Client: What is the target?

Consultant: An SCP2 domain-containing protein from Alphaproteobacteria. The site combines a helical surface rich in phenylalanine and methionine with a neighbouring strand and loops.

Client: The target sequence is: MRYLPRVPITGQSVAQTPGKASGSGATDRRNKMSDVIDGAVAALQNKLSGGFDGTAKFVIPGEGALMIDGAGVRAGDEEADVTLTADAETFKAILDGELNPTAAFMGGKLSVDGNMGLAMQLGSALA

The starting binder, a nanobody numbered sequentially along its chain, is: QVQLQESGGGLVQAGGSLRLSCAASGRTFGILIMGWFRQAPGTEREFVAAIERGDGKTYYADSVKGRFTISIDKAKNTVYLQMNSLKPEDTAVYYCAAIYADYSGKYTHYWGQGTQVTVSS

In silico complex, binder last:
Amino acid sequence: MRYLPRVPITGQSVAQTPGKASGSGATDRRNKMSDVIDGAVAALQNKLSGGFDGTAKFVIPGEGALMIDGAGVRAGDEEADVTLTADAETFKAILDGELNPTAAFMGGKLSVDGNMGLAMQLGSALA
Amino acid sequence: QVQLQESGGGLVQAGGSLRLSCAASGRTFGILIMGWFRQAPGTEREFVAAIERGDGKTYYADSVKGRFTISIDKAKNTVYLQMNSLKPEDTAVYYCAAIYADYSGKYTHYWGQGTQVTVSS
Repeated sequence: MRYLPRVPITGQSVAQTPGKASGSGATDRRNKMSDVIDGAVAALQNKLSGGFDGTAKFVIPGEGALMIDGAGVRAGDEEADVTLTADAETFKAILDGELNPTAAFMGGKLSVDGNMGLAMQLGSALA
Repeated sequence: QVQLQESGGGLVQAGGSLRLSCAASGRTFGILIMGWFRQAPGTEREFVAAIERGDGKTYYADSVKGRFTISIDKAKNTVYLQMNSLKPEDTAVYYCAAIYADYSGKYTHYWGQGTQVTVSS
């Protein structure tokens, strides 16, 4: 039986077990997409602290997606009651208050698929 | 299936007022939002104002807040843009826009042909 000196950490040395490869092989792609998505998640969490009565998904083509529901905002690409799609520049402008979400939708910079009532509720919370 | 017809454009002196109208015809029952965009030569089309047909909530670009007022006559399916304190930089073609929802929850954008507004100093 090996004596494994626990103190120096055993867990540390041999058990770098939890793997640095946190997240497996998709880490590189997740990191690149999540930089924009992580920023969007943080900004939305601040604006939507009161929760949301449904499930919404924001899709930023080429970057990824995030989810909004009663538990909050997180990165993810799952089914939702409403899906909003726009490029990163448009989402940033909306979150910064420089572009009204209704204006973006009417102008075609923001697409909506699904429950428009939820989309309007979300747009009002972001204003 | 929805046609939008703008009217009320023209030439006006700076400081003056003008009222635009946009009448919707065709299958108008599904219209959710109507509004106005404008485009000056060499620029991108820019949002001006919008109004929700159901509850009348309004939205304005910062450049027109306090000067322009959007309203709707639901019975006539007509949206109006009252433009006060006009400035030369308001010179543009003004386009009516509408968002239509069908029963399946799909949304269609409709545009009018535009009406010219020219503000002289």

Consultant: All structures and binding outcomes here are computed, not measured. Each trial is compared with the baseline, the best design up to that point.

Client: The first trial is S104G, at a CDR3 serine with no steady target contact. Is it bad news for predicted binding?

Consultant: No, good news: predicted binding rises, and S104G joins the baseline. The glycine makes no steady contact either, but binder G105 gains a backbone-to-backbone hydrogen bond with target G114, and binder K106 a salt bridge with target D113. Glycine's flexibility probably lets the loop settle against the target.

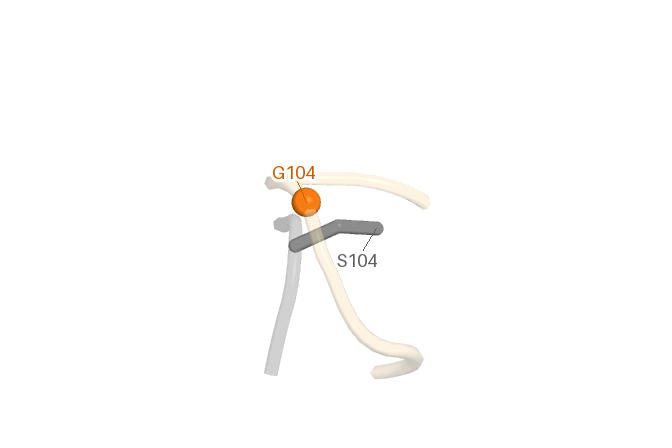
S104G, with the old binder overlaid on the new pose and no target residue near enough to draw; close-ups show old side chains gray, new ones orange and target residues blue. Throughout, dashed lines are the polar contacts of just the one model drawn; only those that persist from model to model count as bonds in the text.

Client: Binder Y107, in CDR3, lies against target F105, V112 and M116 and hydrogen-bonds to the backbone of target G114 and M116. Should Y107N bind worse than the baseline?

Consultant: Yes, far worse by prediction. No reliable pose emerges, so there are no new contacts to inspect. In this particular background, the tyrosine's contacts seem hard to spare.

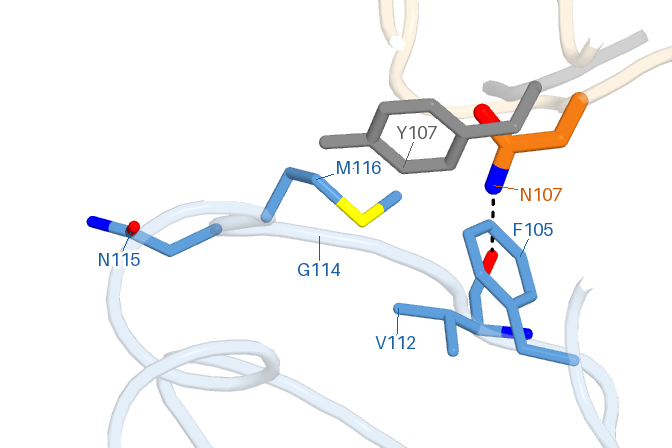
Y107N beside target F105, V112, G114 and M116.

Client: Binder R53, in CDR2, has no steady contact, while H109, in CDR3, touches target F105 and M106 and bonds to the F105 backbone. Does R53W+H109R bring stronger predicted binding?

Consultant: Yes, and both mutations carry forward. W53 stays off the target, but R109 hydrogen-bonds to the backbone of both F105 and M106. Binder Y107 trades its earlier hydrogen bonds for one to the target V112 backbone, and binder I33 leaves target M120. Arginine's multiple donors plausibly suit exposed carbonyls, though neither mutation is tested alone.

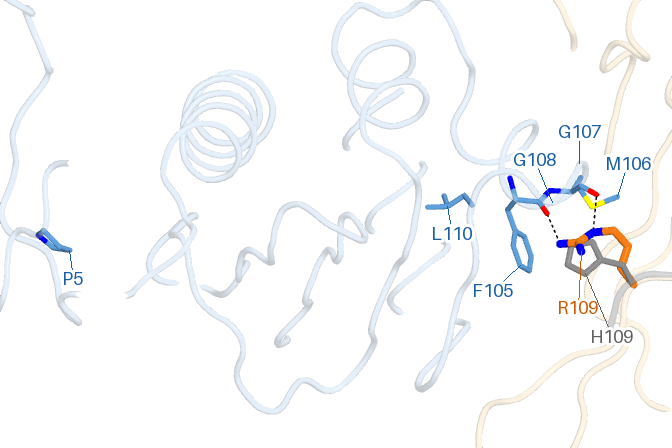
H109R near target F105, M106, G107 and G108.

Client: Binder Y107 now has that V112 bond, and still touches target F105, V112 and M116. Is the predicted effect of Y107F enhancing, neutral or detrimental?

Consultant: Detrimental. The ring keeps all three neighbours, and binder I33 gains contact with target F105 and M120, but the hydrogen bond disappears with the hydroxyl. That suggests this position needs a polar group.

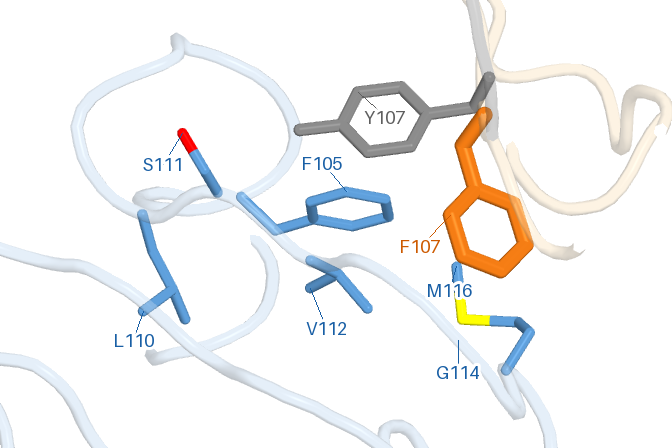
Y107F among target F105, V112 and M116.

Client: G105R+Y107F changes that same tyrosine, plus the binder glycine whose backbone bonds to target G114. Is predicted binding stronger or weaker?

Consultant: Much weaker. R105 touches G114 without the backbone bond, F107 again lacks the V112 bond, and binder K106 no longer packs against target D113. The drop exceeds that of Y107F alone, so arginine probably disturbs a loop shape that glycine permits.

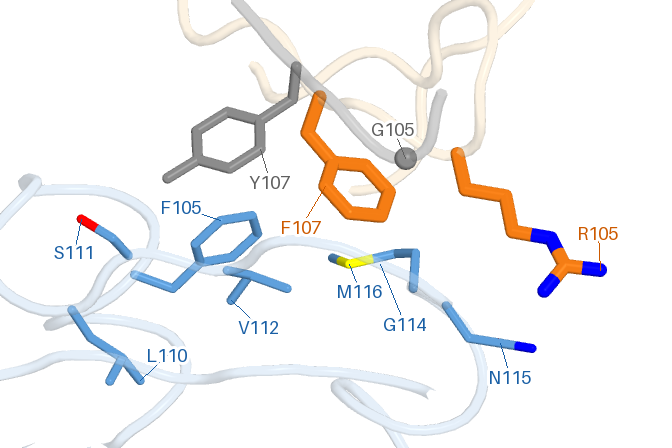
G105R+Y107F near target F105, V112, G114 and M116.

Client: Binder I99, in CDR3, rests on target F105 and M106, with Y107 beside it on F105 and bonded to V112. Is I99L+Y107K predicted to be a stronger binder?

Consultant: No, far weaker, with no trustworthy pose. Leucine changes the branching and lysine brings charge to a hydrophobic patch. Either could be responsible.

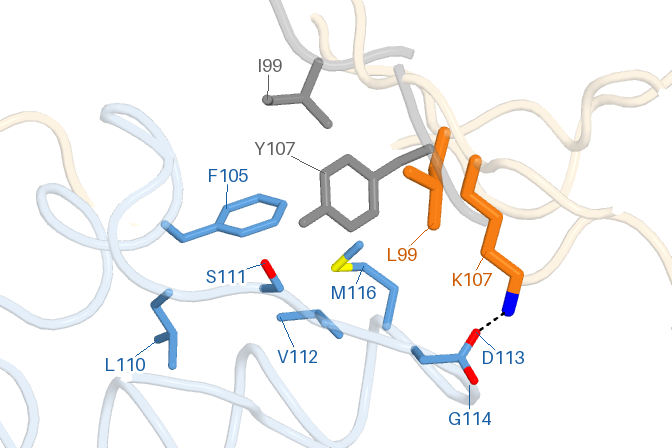
I99L+Y107K near target F105, V112, D113 and M116.

Client: Binder I33, in CDR1, contacts target M106, and E52, in CDR2, grazes target M120. Is I33G+E52L bad news?

Consultant: Yes, predicted binding suffers badly. L52 settles against M120, but G33 hardly reaches M106. The bonds from binder K57 to target S124 and binder G105 to target G114 also go. Removing isoleucine may leave a hollow beside the methionine, though the two effects cannot be separated.

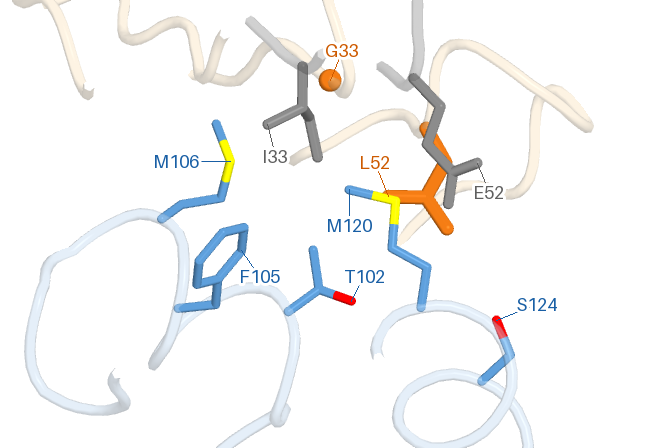
I33G+E52L near target F105, M106, M120 and S124.

Client: Binder R109 touches target M106 and bonds to the backbone of both F105 and M106. Should R109K bind worse than the baseline?

Consultant: Yes, the prediction is far worse. Lysine keeps only the M106 bond, and the G105 bond to target G114 is lost too. Since the charge is unchanged, arginine's broad, flat head, able to bridge two carbonyls, is probably what matters.

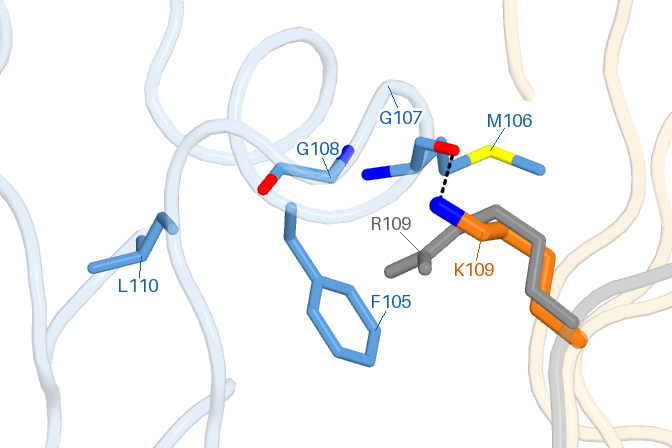
R109K beside target F105, M106 and G108.

Client: Y107F+R109V replaces the binder side chains that bond to the backbone of target V112, F105 and M106. Does it bring stronger binding?

Consultant: No, predicted binding weakens sharply and the pose is uncertain. Neither new side chain can donate a hydrogen bond, so both polar anchors are presumably gone.

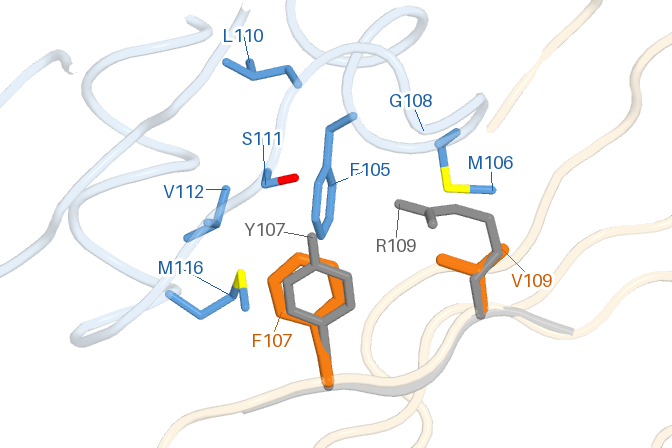
Y107F+R109V overlaid on the earlier pose, near target F105, M106, V112 and M116.

Client: Binder L32, in CDR1, sits against target M116, and binder G104 just brushes target D113. How would you classify the predicted effect of L32Y+G104R?

Consultant: Detrimental. Y32 still meets M116, while R104 finds no steady partner. Binder Y107 loses hold of target V112, and binder K106 stops packing against D113. Giving up glycine may unsettle CDR3, but the larger ring at 32 could also contribute.

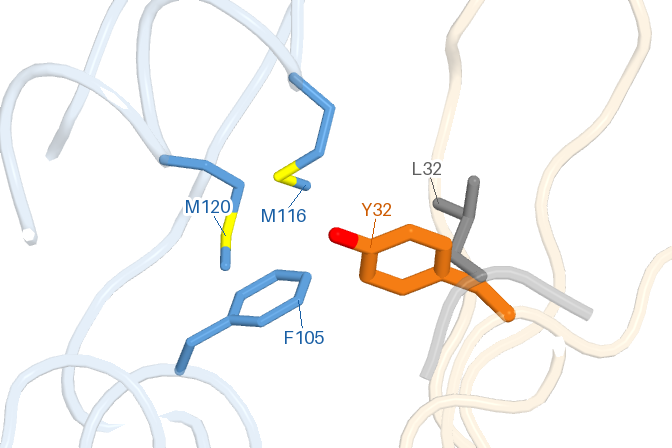
L32Y near target F105, M116 and M120.

Client: Binder A97, at the base of CDR3, only skims target M106, while R109 bonds to the F105 and M106 backbone. For A97P+R109N, is the prediction stronger or weaker?

Consultant: Much weaker. The pose shifts, P97 presses on M106, and N109 bonds only to the M106 backbone. As with lysine, the missing F105 bond is a plausible cause, although proline may also distort the binder.

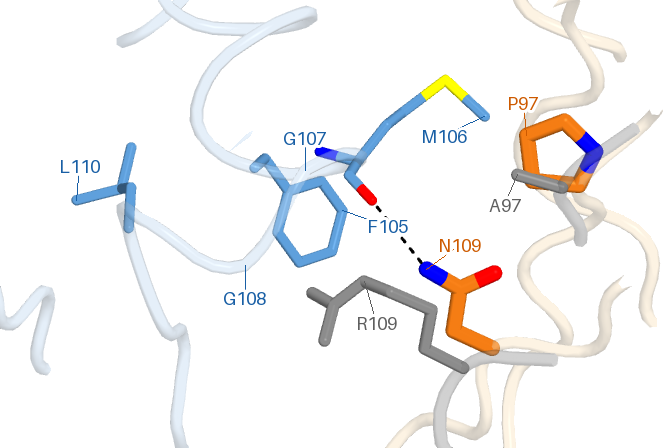
A97P+R109N near target F105, M106 and G107.

Client: Binder K106 forms a salt bridge with target D113, and Y107 covers target F105, V112 and M116. Is K106L+Y107S a stronger binder?

Consultant: No, it is expected to be far weaker. Both replacements make only glancing contact with those residues. Leucine cannot pair with aspartate, and serine is probably too short to reach the V112 backbone.

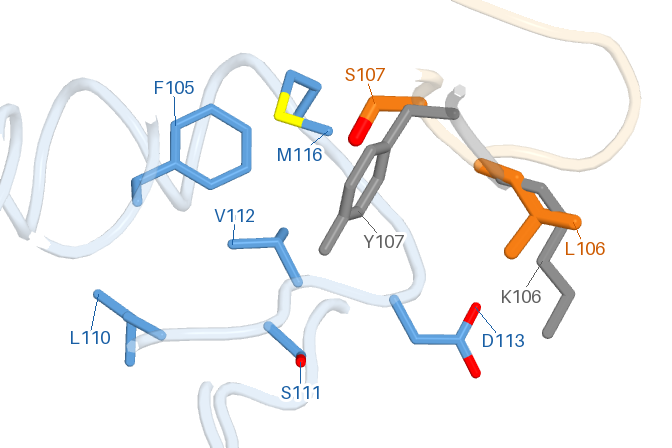
K106L+Y107S near target F105, V112, D113 and M116.

Client: Binder G35, at the end of CDR1, lightly touches target M106. Is G35S bad news?

Consultant: Yes, predicted binding falls steeply, and no dependable pose is found. Glycine may be leaving room for the methionine, so that even a small side chain crowds it.

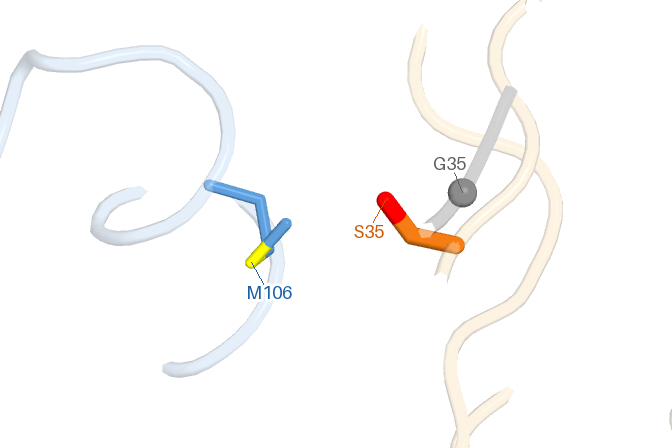
G35S beside target M106.

Client: Back at binder I99, which rests on target F105 and M106, should I99F bind worse than the baseline?

Consultant: Yes, far worse in the predictions. The ring touches both residues, but binder G105 loses its bond to target G114, and binder R109 its bond to the F105 backbone. The extra bulk probably pushes these anchors out of position.

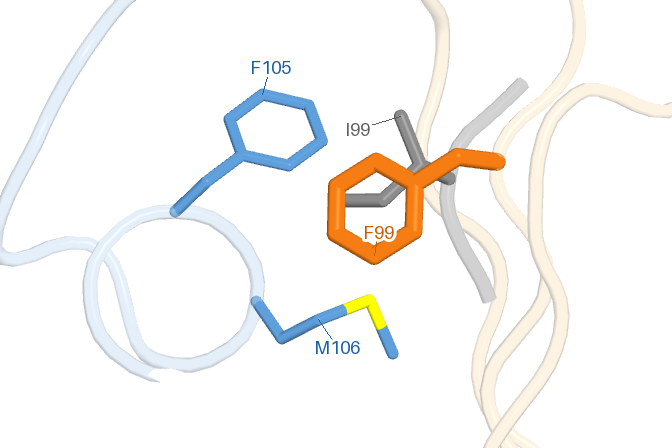
I99F against target F105 and M106.

Client: Binder Y103, in CDR3, has no steady contact, while Y107 touches target F105, V112 and M116 and bonds to the V112 backbone. Does Y103R+Y107N bring stronger binding?

Consultant: Yes, stronger binding is predicted, and both mutations enter the baseline. R103 has no steady partner. N107 keeps the V112 bond and still touches F105 and M116, so an amide apparently can do the hydroxyl's job. Y107N fared badly earlier, without R53W, H109R or Y103R, so its effect seems to depend on context. The contacts do not explain the gain itself.

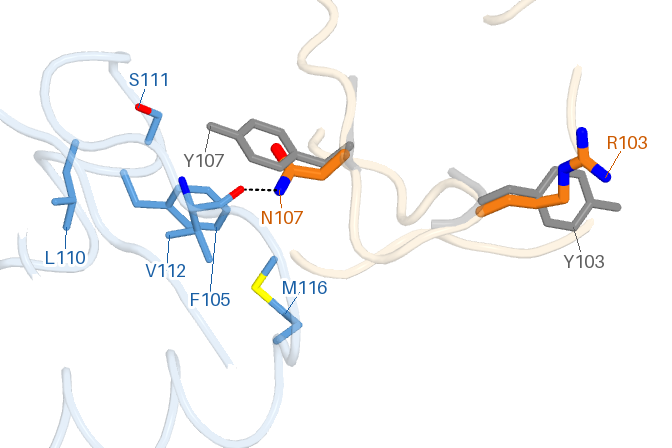
Y103R+Y107N, with target F105, V112 and M116 drawn.

Client: Binder A97 skims target M106, and N107 touches target F105 and M116 while bonding to V112. Is the predicted effect of A97Y+N107I enhancing, neutral or detrimental?

Consultant: Strongly detrimental, without a credible pose. Isoleucine cannot supply the hydrogen bond, and tyrosine may crowd M106, but their shares are unknown.

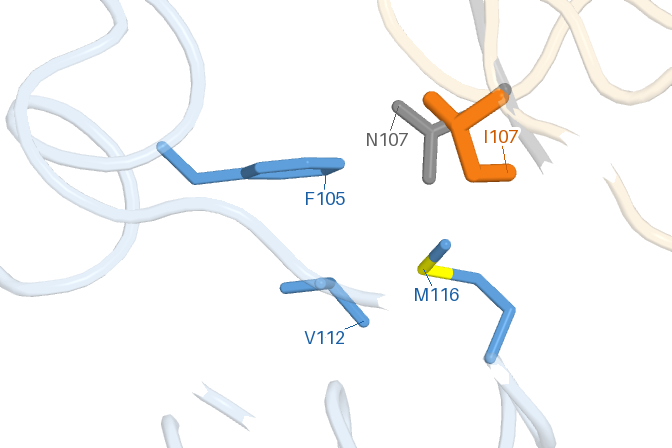
N107I overlaid on the earlier pose, near target F105, V112 and M116.

Client: Binder K106 lies against target D113 and forms the salt bridge. With K106L alone, is predicted binding stronger or weaker?

Consultant: Weaker. Leucine scarcely contacts D113 and has no charge to offer it. This single mutation suggests that the salt bridge contributes.

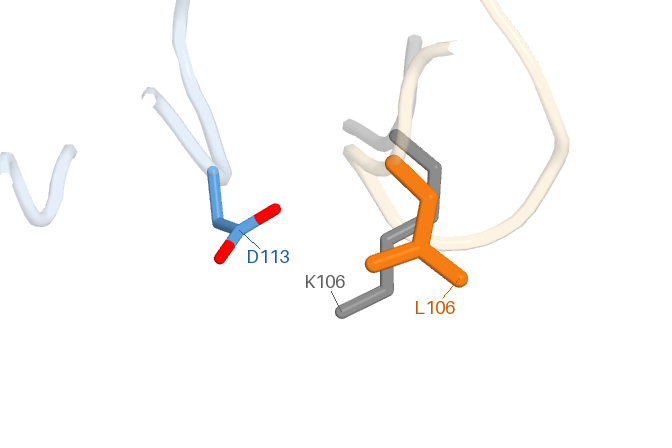
K106L beside target D113.

Client: Which design is best overall?

Consultant: The one carrying R53W+Y103R+S104G+Y107N+H109R. It is predicted to bind far better than the start, with a confidently modelled interface.

Its sequence is: QVQLQESGGGLVQAGGSLRLSCAASGRTFGILIMGWFRQAPGTEREFVAAIEWGDGKTYYADSVKGRFTISIDKAKNTVYLQMNSLKPEDTAVYYCAAIYADRGGKNTRYWGQGTQVTVSS

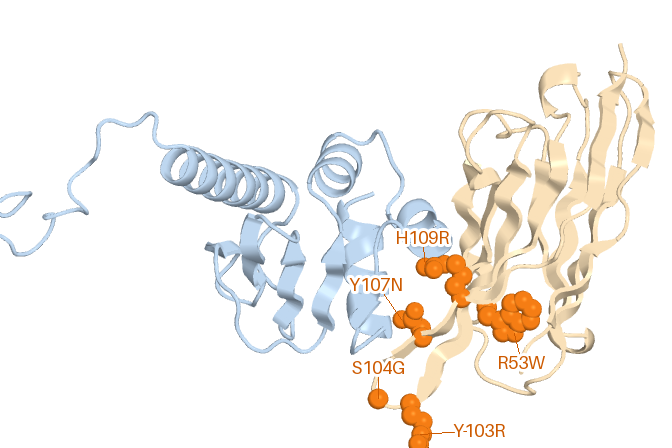
The final complex, target pale blue and binder pale orange, with side chains that differ from the start as orange spheres.

Client: What does this target want from a binder?

Consultant: The predictions favor a snug hydrophobic cover over target F105, M106 and M116, supplied by binder L32, I33, I99 and framework F37, with G35 left small. At the rim, binder F47 and Y59 meet target A103 and T102, and binder K57 bonds to target S124.

They also favor precise polar anchors from CDR3. Arginine at 109 bridges the backbone of target F105 and M106. Position 107 needs a donor that reaches the target V112 backbone, either tyrosine or, in the right background, asparagine. Lysine at 106 pairs with target D113, and glycines at 104 and 105 appear to let the loop bond to target G114.

Avoid added bulk at binder positions 35 and 99, and probably 97, as well as purely hydrophobic replacements at 106, 107 or 109. Even lysine is a poor predicted substitute for R109, so matching the charge is not enough: the side chain needs the right shape to reach its partners.